The target was the ribonuclease VapC from the Terrabacteria group.

Target sequence: MVVDTSALVAILKAEAEAAALLHCLGESRNSTIAMPTLLEVQMVMVSQVGDAGLVDLELLLSRAEIRPLAFDANHLRWALHGWHYYGKGRHRAGLNFGDCFSYGLAMALDRPLLFKGDDFSQTDVKVAVF

Starting nanobody, numbered sequentially along the chain: QVQLVESGGGLVQAGGSLRLSCAASGFTDDIFYMHWYRQAPGKEREWVAAISGGLGGTHYADSVKGRFTISRDNAKNTVYLQMNSLKPEDTAVYYCNVLILRPGKQIDDYWGQGTQVTVSA

Co-folded model of the target and the binder:
């Protein structure tokens, strides 16, 4: 399962979906996150709650066994595909720059994407149900 | 081992206030999320409010924003729900829930027995 920024932020900020998202992560065998996506989560947490938010993020990654993956050329081809067909200003799904990394990794690995919101559900990505 | 005991429910007139407590025992200091849920008769259980075990972030359902406040006392290992400006629609059994994320992707999910809140017109 590939994890998007929106899922981790919802967990870290105790949003309504946090419990369901945590249970989904606990049941997954191979949870992964693209390294650029991890940077986005780090930036969001620092901006909203300060450097202490990085400590909570590291604990979540460790205990949920979410493995950060280097973003390679194959992931990049899929990320470009995501922008080309589903990108903001090109499709109603409106994938932004950050979304393309999550989309690209999920498509390249042929694995479900865990996310919150509507953007990715309007694409051809496999959806992790929570 | 882990036990959650809710208290503070009761009967109150509309516009009144109640404070619910959830006393926790058998926990370590690494409680990750504490929640309040409620269930009205004939309805599905709904989420009301949450507080993070870490940075103390709070979040509320739209139906209770501005009226309810979640807080915690770490010394007593207790979570509170201050409910103000109560409405008949707030009538429900209120449940405390704790999610603990343990090493090895183990997620422990604990529920209290619930406390009844009844708001009369």
């Amino acid at each position: 399962m590939v994890v998007d920024t929106s899922a981790l932020v919802a967990i870290l900020k105790a949003e309504a979906e946090a419990a369901a998202l945590l249970h989904c992560l606990g049941e997954s065998r191979n949870s992964t996150i693209a390294m650029p996506t991890l940077l986005e989560v780090q930036m969001v947490m620092v901006s909203q709650v300060g450097d202490a938010g990085l400590v909570d993020l590291e604990l979540l990654l460790s205990r949920a066994e979410i493995r950060p993956l280097a973003f390679d050329a194959n992931h990049l081809r899929w990320a470009l595909h995501g922008w080309h067909y589903y990108g903001k200003g090109r499709h109603r799904a409106g994938l932004n720059f950050g979304d393309c990394f999550s989309y690209g990794l999920a498509m390249a690995l042929d694995r479900p994407l865990l996310f919150k919101g509507d953007d990715f559900s309007q694409t051809d990505v496999k959806v992790a149900v929570f | 081992q882990v036990q959650l005991v809710e208290s503070g429910g009761g009967l109150v007139q509309a516009g009144g206030s109640l404070r619910l407590s959830c006393a926790a025992s058998g926990f370590t200091d690494d409680i990750f999320y504490m929640h309040w849920y409620r269930q009205a008769p004939g309805k599905e259980r709904e989420w009301v409010a949450a507080i993070s075990g870490g940075l103390g972030g709070t979040h509320y359902a739209d139906s209770v924003k501005g009226r309810f406040t979640i807080s915690r006392d770490n010394a007593k290992n207790t979570v509170y729900l201050q409910m103000n400006s109560l409405k008949p629609e707030d009538t429900a059994v209120y449940y405390c829930n704790v999610l603990i994320l343990r090493p090895g992707k183990q997620i422990d999910d604990y529920w209290g027995q619930g406390t009844q809140v009844t708001v009369s017109a």

All structures and effects on binding described here were computational predictions, not measurements.

## Mutant 1: Y33W and L55S

In the binder's CDR1, Y33 hydrogen-bonded to the backbone of target I11 and packed against I11, A14 and L22. In CDR2, L55 lay against target V49, A52, G53 and D56. Together, Y33W and L55S were expected to raise affinity greatly, and this mutant became the baseline.

W33 kept the tyrosine's contacts, while S55 touched V49 and hydrogen-bonded to D56 through both backbone and side chain. Binder I31 gained contact with target L60, and binder D109 lost its hydrogen bond to target H23. The larger ring or the new polar pairing may have helped, but neither was tested alone.

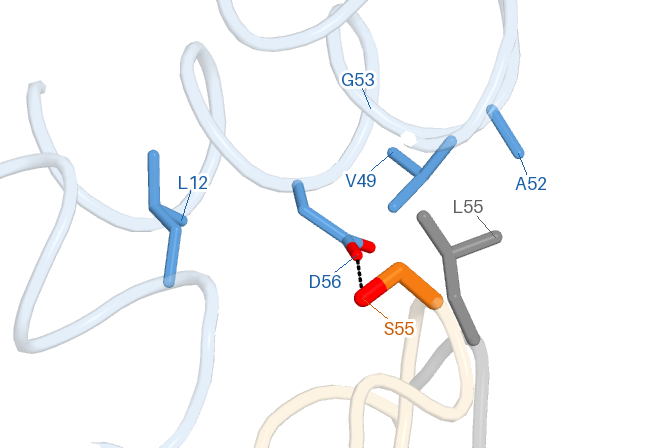
L55S near target V49, A52 and D56, with the old side chain gray, the new one orange and target residues blue. These views use one predicted model apiece and draw its polar contacts as dashes; only those that persist from model to model count as bonds in the text.

## Mutant 2: I31M

Binder I31, in CDR1, rested on target L59, L60 and R63. With I31M introduced, the computed verdict was a large improvement, making this the new baseline.

M31 touched the same residues, and neighboring contacts shifted only modestly, leaving the gain largely unexplained. A flexible, unbranched side chain may have fitted this helical surface better.

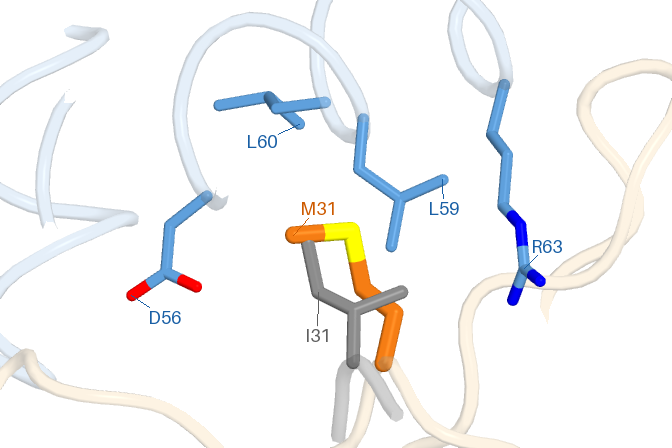
I31M beside target L59, L60 and R63.

## Mutant 3: S55N and G57F

Binder S55 touched target A52 and hydrogen-bonded to D56, while binder G57 only grazed target A14. Pairing S55N with G57F was predicted to be a wash, so the baseline stood.

N55 kept a side-chain hydrogen bond to D56 but lost the backbone one, and F57 reached target K13, M45, Q48 and V49. Gains and losses may have canceled.

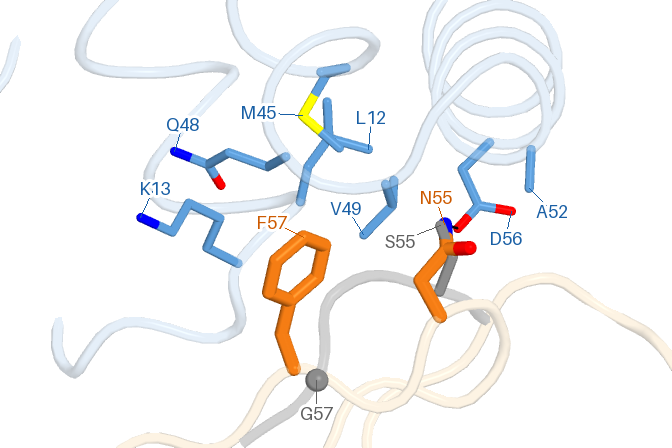
S55N and G57F among target K13, M45, Q48, V49 and D56.

## Mutant 4: S52L

Binder S52, in CDR2, made only glancing contact with target L12 and A14. The model suggested that S52L would compromise binding, and it was dropped.

L52 packed against target L12 and D56, but binder D29 lost its salt bridge to target R63. The extra bulk may have nudged the binder out of position.

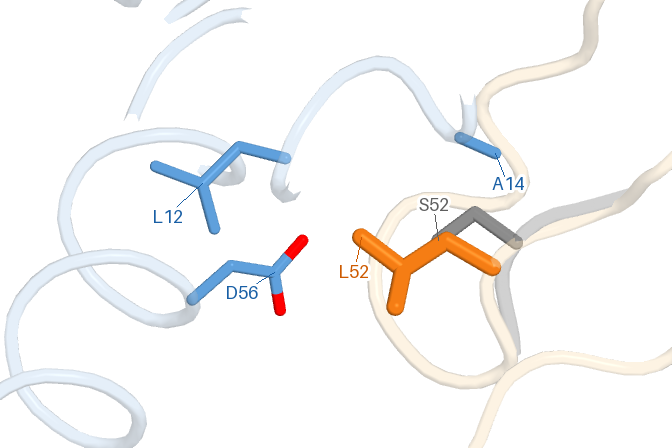
S52L near target L12, A14 and D56.

## Mutant 5: K105R

In CDR3, binder K105 hydrogen-bonded to the backbones of target S28 and R63 and lay against A64 and E65. Compared with the baseline, K105R was predicted to bind about equally well, and it was not kept.

R105 added a hydrogen bond to the target's G26 backbone and a salt bridge to E65. It also approached positively charged target R29, which may have offset those gains.

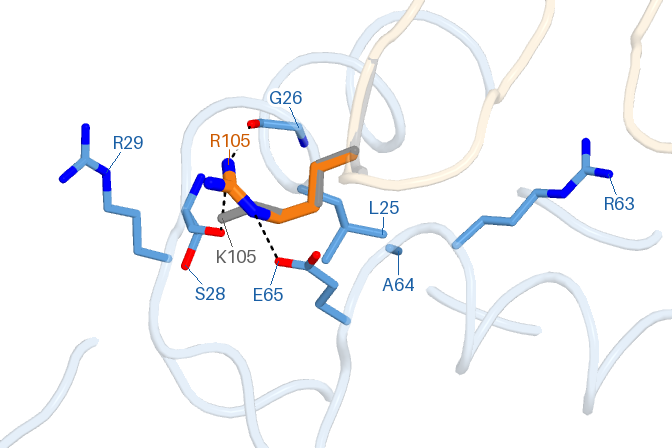
K105R among target G26, S28, R29 and E65.

## Mutant 6: G57A

Binder G57, in CDR2, scarcely reached target A14. The substitution G57A was expected to lower affinity, and glycine stayed.

A57 touched target K13, which did not explain the decline. The loop may have preferred glycine's backbone freedom, a cost that the broader packing of F57 could have repaid in mutant 3.

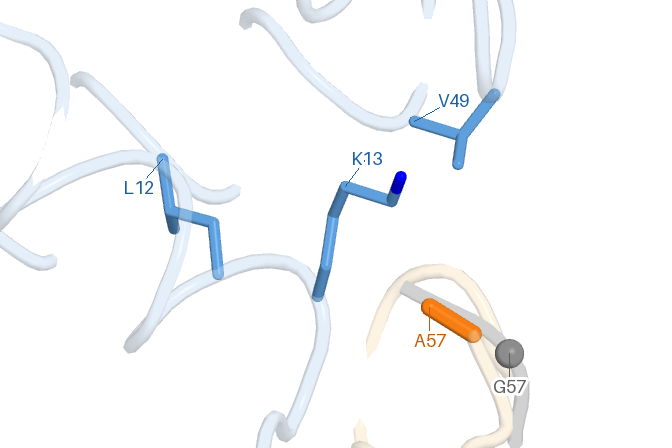
G57A beside target K13.

## Mutant 7: S55L and P103S

Binder S55 hydrogen-bonded to target D56, and P103 in CDR3 rested against target R63. With S55L and P103S introduced, the computed verdict was severe impairment, and both were discarded.

L55 recovered its original packing but made no hydrogen bonds to D56. S103 hardly touched R63, and binder D29 traded its salt bridge with that arginine for a backbone hydrogen bond. Either substitution could have been responsible.

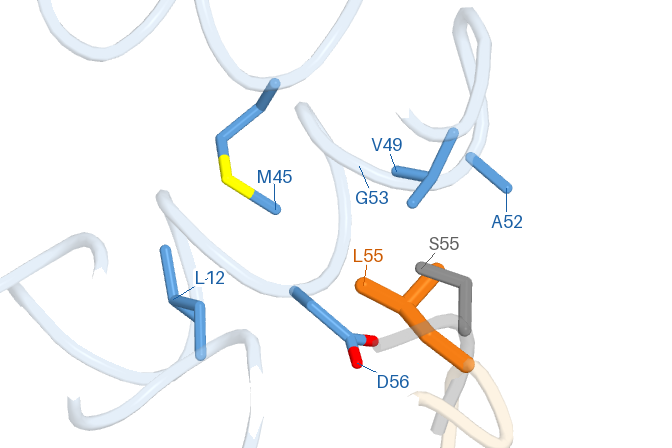
S55L against target V49, A52, G53 and D56.

## Mutant 8: S55D and G56R

Binder S55 engaged target A52 and D56, while binder G56 skimmed target L12, K13, V49 and D56. Combining S55D with G56R was a predicted setback, leaving the baseline unchanged.

R56 packed on V49 and formed a salt bridge with target D56, but D55 found no stable contact. Repulsion between the aspartates was a plausible cause, as was the loss of glycine.

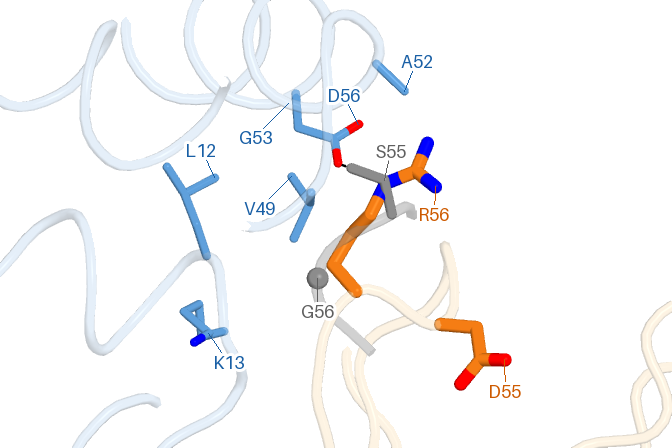
S55D and G56R near target V49, A52 and D56.

## Mutant 9: I107V

Binder I107, in CDR3, packed against target L22 and H23. In the model, I107V left binding essentially untouched, and isoleucine was retained.

V107 reached both residues, suggesting that the shorter branched side chain sufficed.

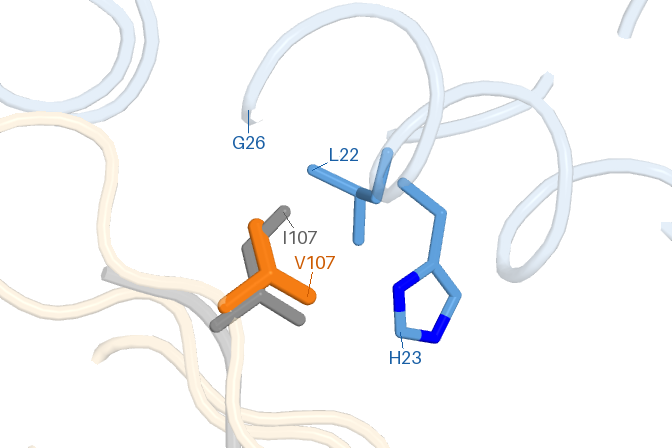
I107V beside target L22 and H23.

## Mutant 10: L99F

Binder L99, also in CDR3, sat against A19, L22 and H23 on a target helix. Relative to the baseline, L99F was predicted to bind far worse and was set aside.

F99 kept A19 and H23 but lost L22, and binder S55 lost contact with target A52. The rigid ring probably fitted less closely than leucine.

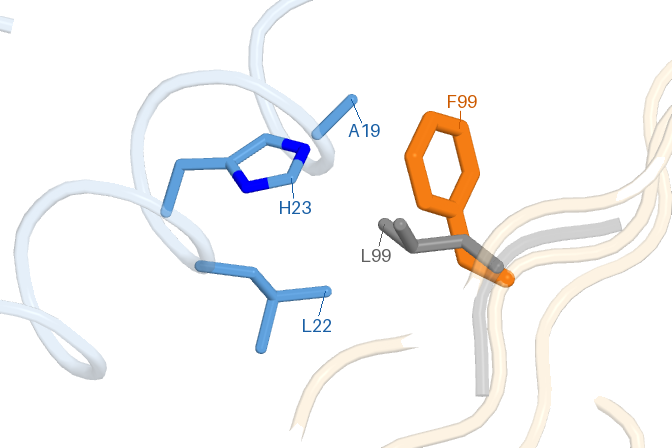
L99F near target A19, L22 and H23.

## Mutant 11: A50Y

Binder A50, in CDR2, touched A14 in a target loop. A50Y was expected to reduce affinity sharply and was not carried forward.

The mutant could not be placed reliably on the target, so its contacts were unknown. Tyrosine was probably too large for the space alanine occupied.

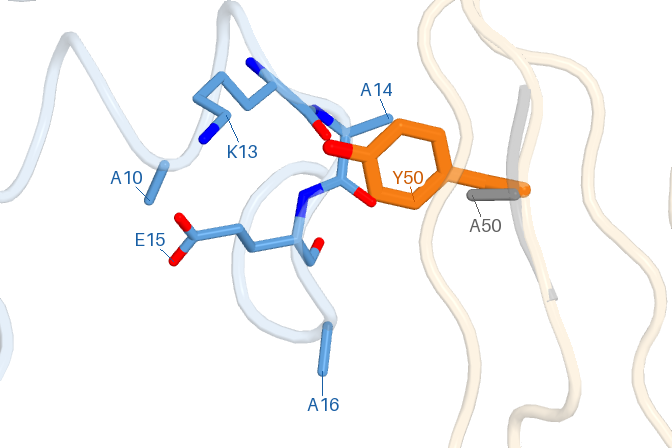
A50Y laid onto the baseline's pose, near target K13, A14 and E15.

## Mutant 12: D30V

Binder D30, in CDR1, only brushed target L59. With D30V introduced, the predicted verdict was no real change, and the baseline held.

V30 remained just as peripheral, which probably explained why removing the charge mattered little.

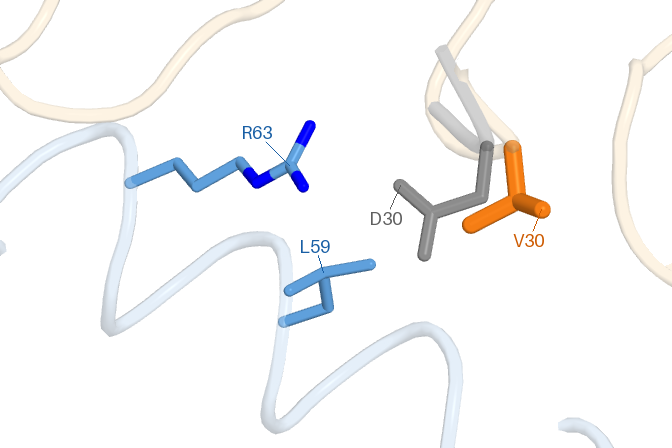
D30V near target L59 and R63.

## Mutant 13: I107M

Binder I107 bridged target L22 and H23. I107M emerged as a major predicted setback and was rejected.

M107 kept L22 but lost H23. Since valine was tolerated, this site seemed to favor a compact, beta-branched side chain touching both.

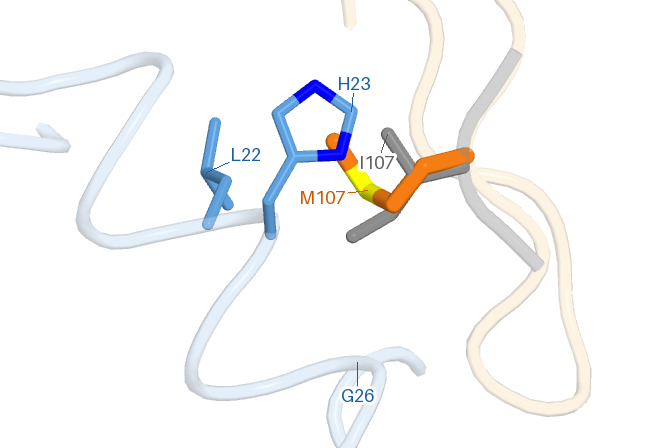
I107M beside target L22 and H23.

## Mutant 14: S55T

Binder S55 touched target A52 and bonded to D56 through backbone and side chain. The model indicated that S55T would weaken binding, so serine remained.

T55 packed on target V49 and D56 and kept the backbone hydrogen bond, but lost the side-chain one. That bond probably mattered: it survived with asparagine in the neutral mutant 3 and was absent with leucine, aspartate and threonine.

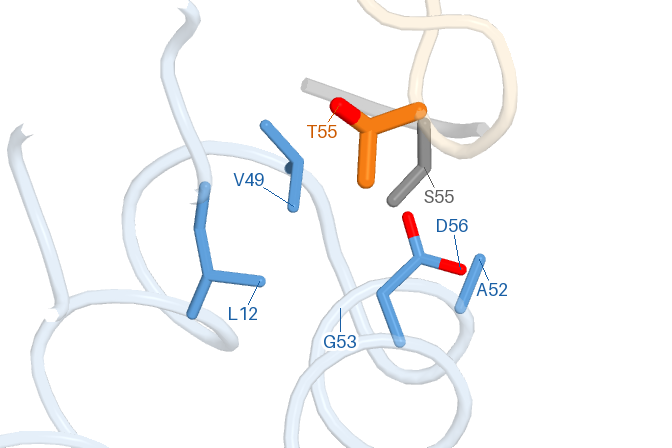
S55T near target V49, A52 and D56.

## Mutant 15: G54R and P103S

Binder G54, in CDR2, lightly touched target D56, and binder P103 lay on target R63. Against the baseline, G54R with P103S was predicted to bind worse, and neither was adopted.

R54 reached target L59 and formed a salt bridge with D56, but binder S55 lost its side-chain bond to D56 and its contact with A52. S103 again made little contact with R63. Either disruption may have outweighed the new charge pair.

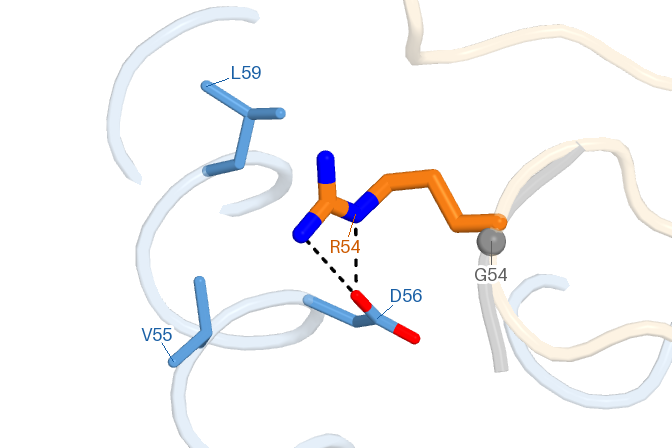
G54R beside target D56 and L59.

## The resulting design

The best design was mutant 2, carrying I31M, Y33W and L55S. It had a confidently modelled interface and was predicted to bind far better than the starting nanobody.

Final sequence: QVQLVESGGGLVQAGGSLRLSCAASGFTDDMFWMHWYRQAPGKEREWVAAISGGSGGTHYADSVKGRFTISRDNAKNTVYLQMNSLKPEDTAVYYCNVLILRPGKQIDDYWGQGTQVTVSA

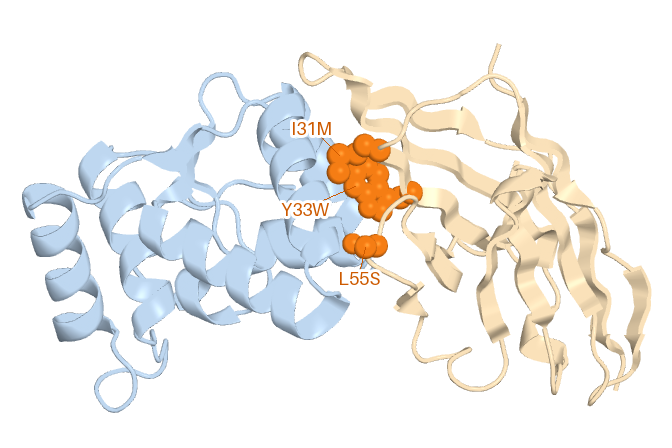
The final complex, with the target pale blue, the binder pale orange and the side chains that differed from the start as orange spheres.

## What the target favored

The predictions favored closely fitting hydrophobic side chains: methionine at binder position 31 against target L59, L60 and R63, leucine at 99 against A19, L22 and H23, and isoleucine or valine at 107 against L22 and H23. Tryptophan at 33, covering target I11, A14 and L22, and serine at 55, hydrogen-bonding to D56, were favored as a pair. Binder D29, L101, P103 and K105 surrounded target R63, with arginine tolerated at 105.

The predictions argued against bulk at binder positions 50 and 52, alanine at 57, phenylalanine at 99, methionine at 107 and threonine at 55. Mutants that lost the side-chain bond from position 55 to target D56 or replaced P103 also fared worse, even when they added a salt bridge.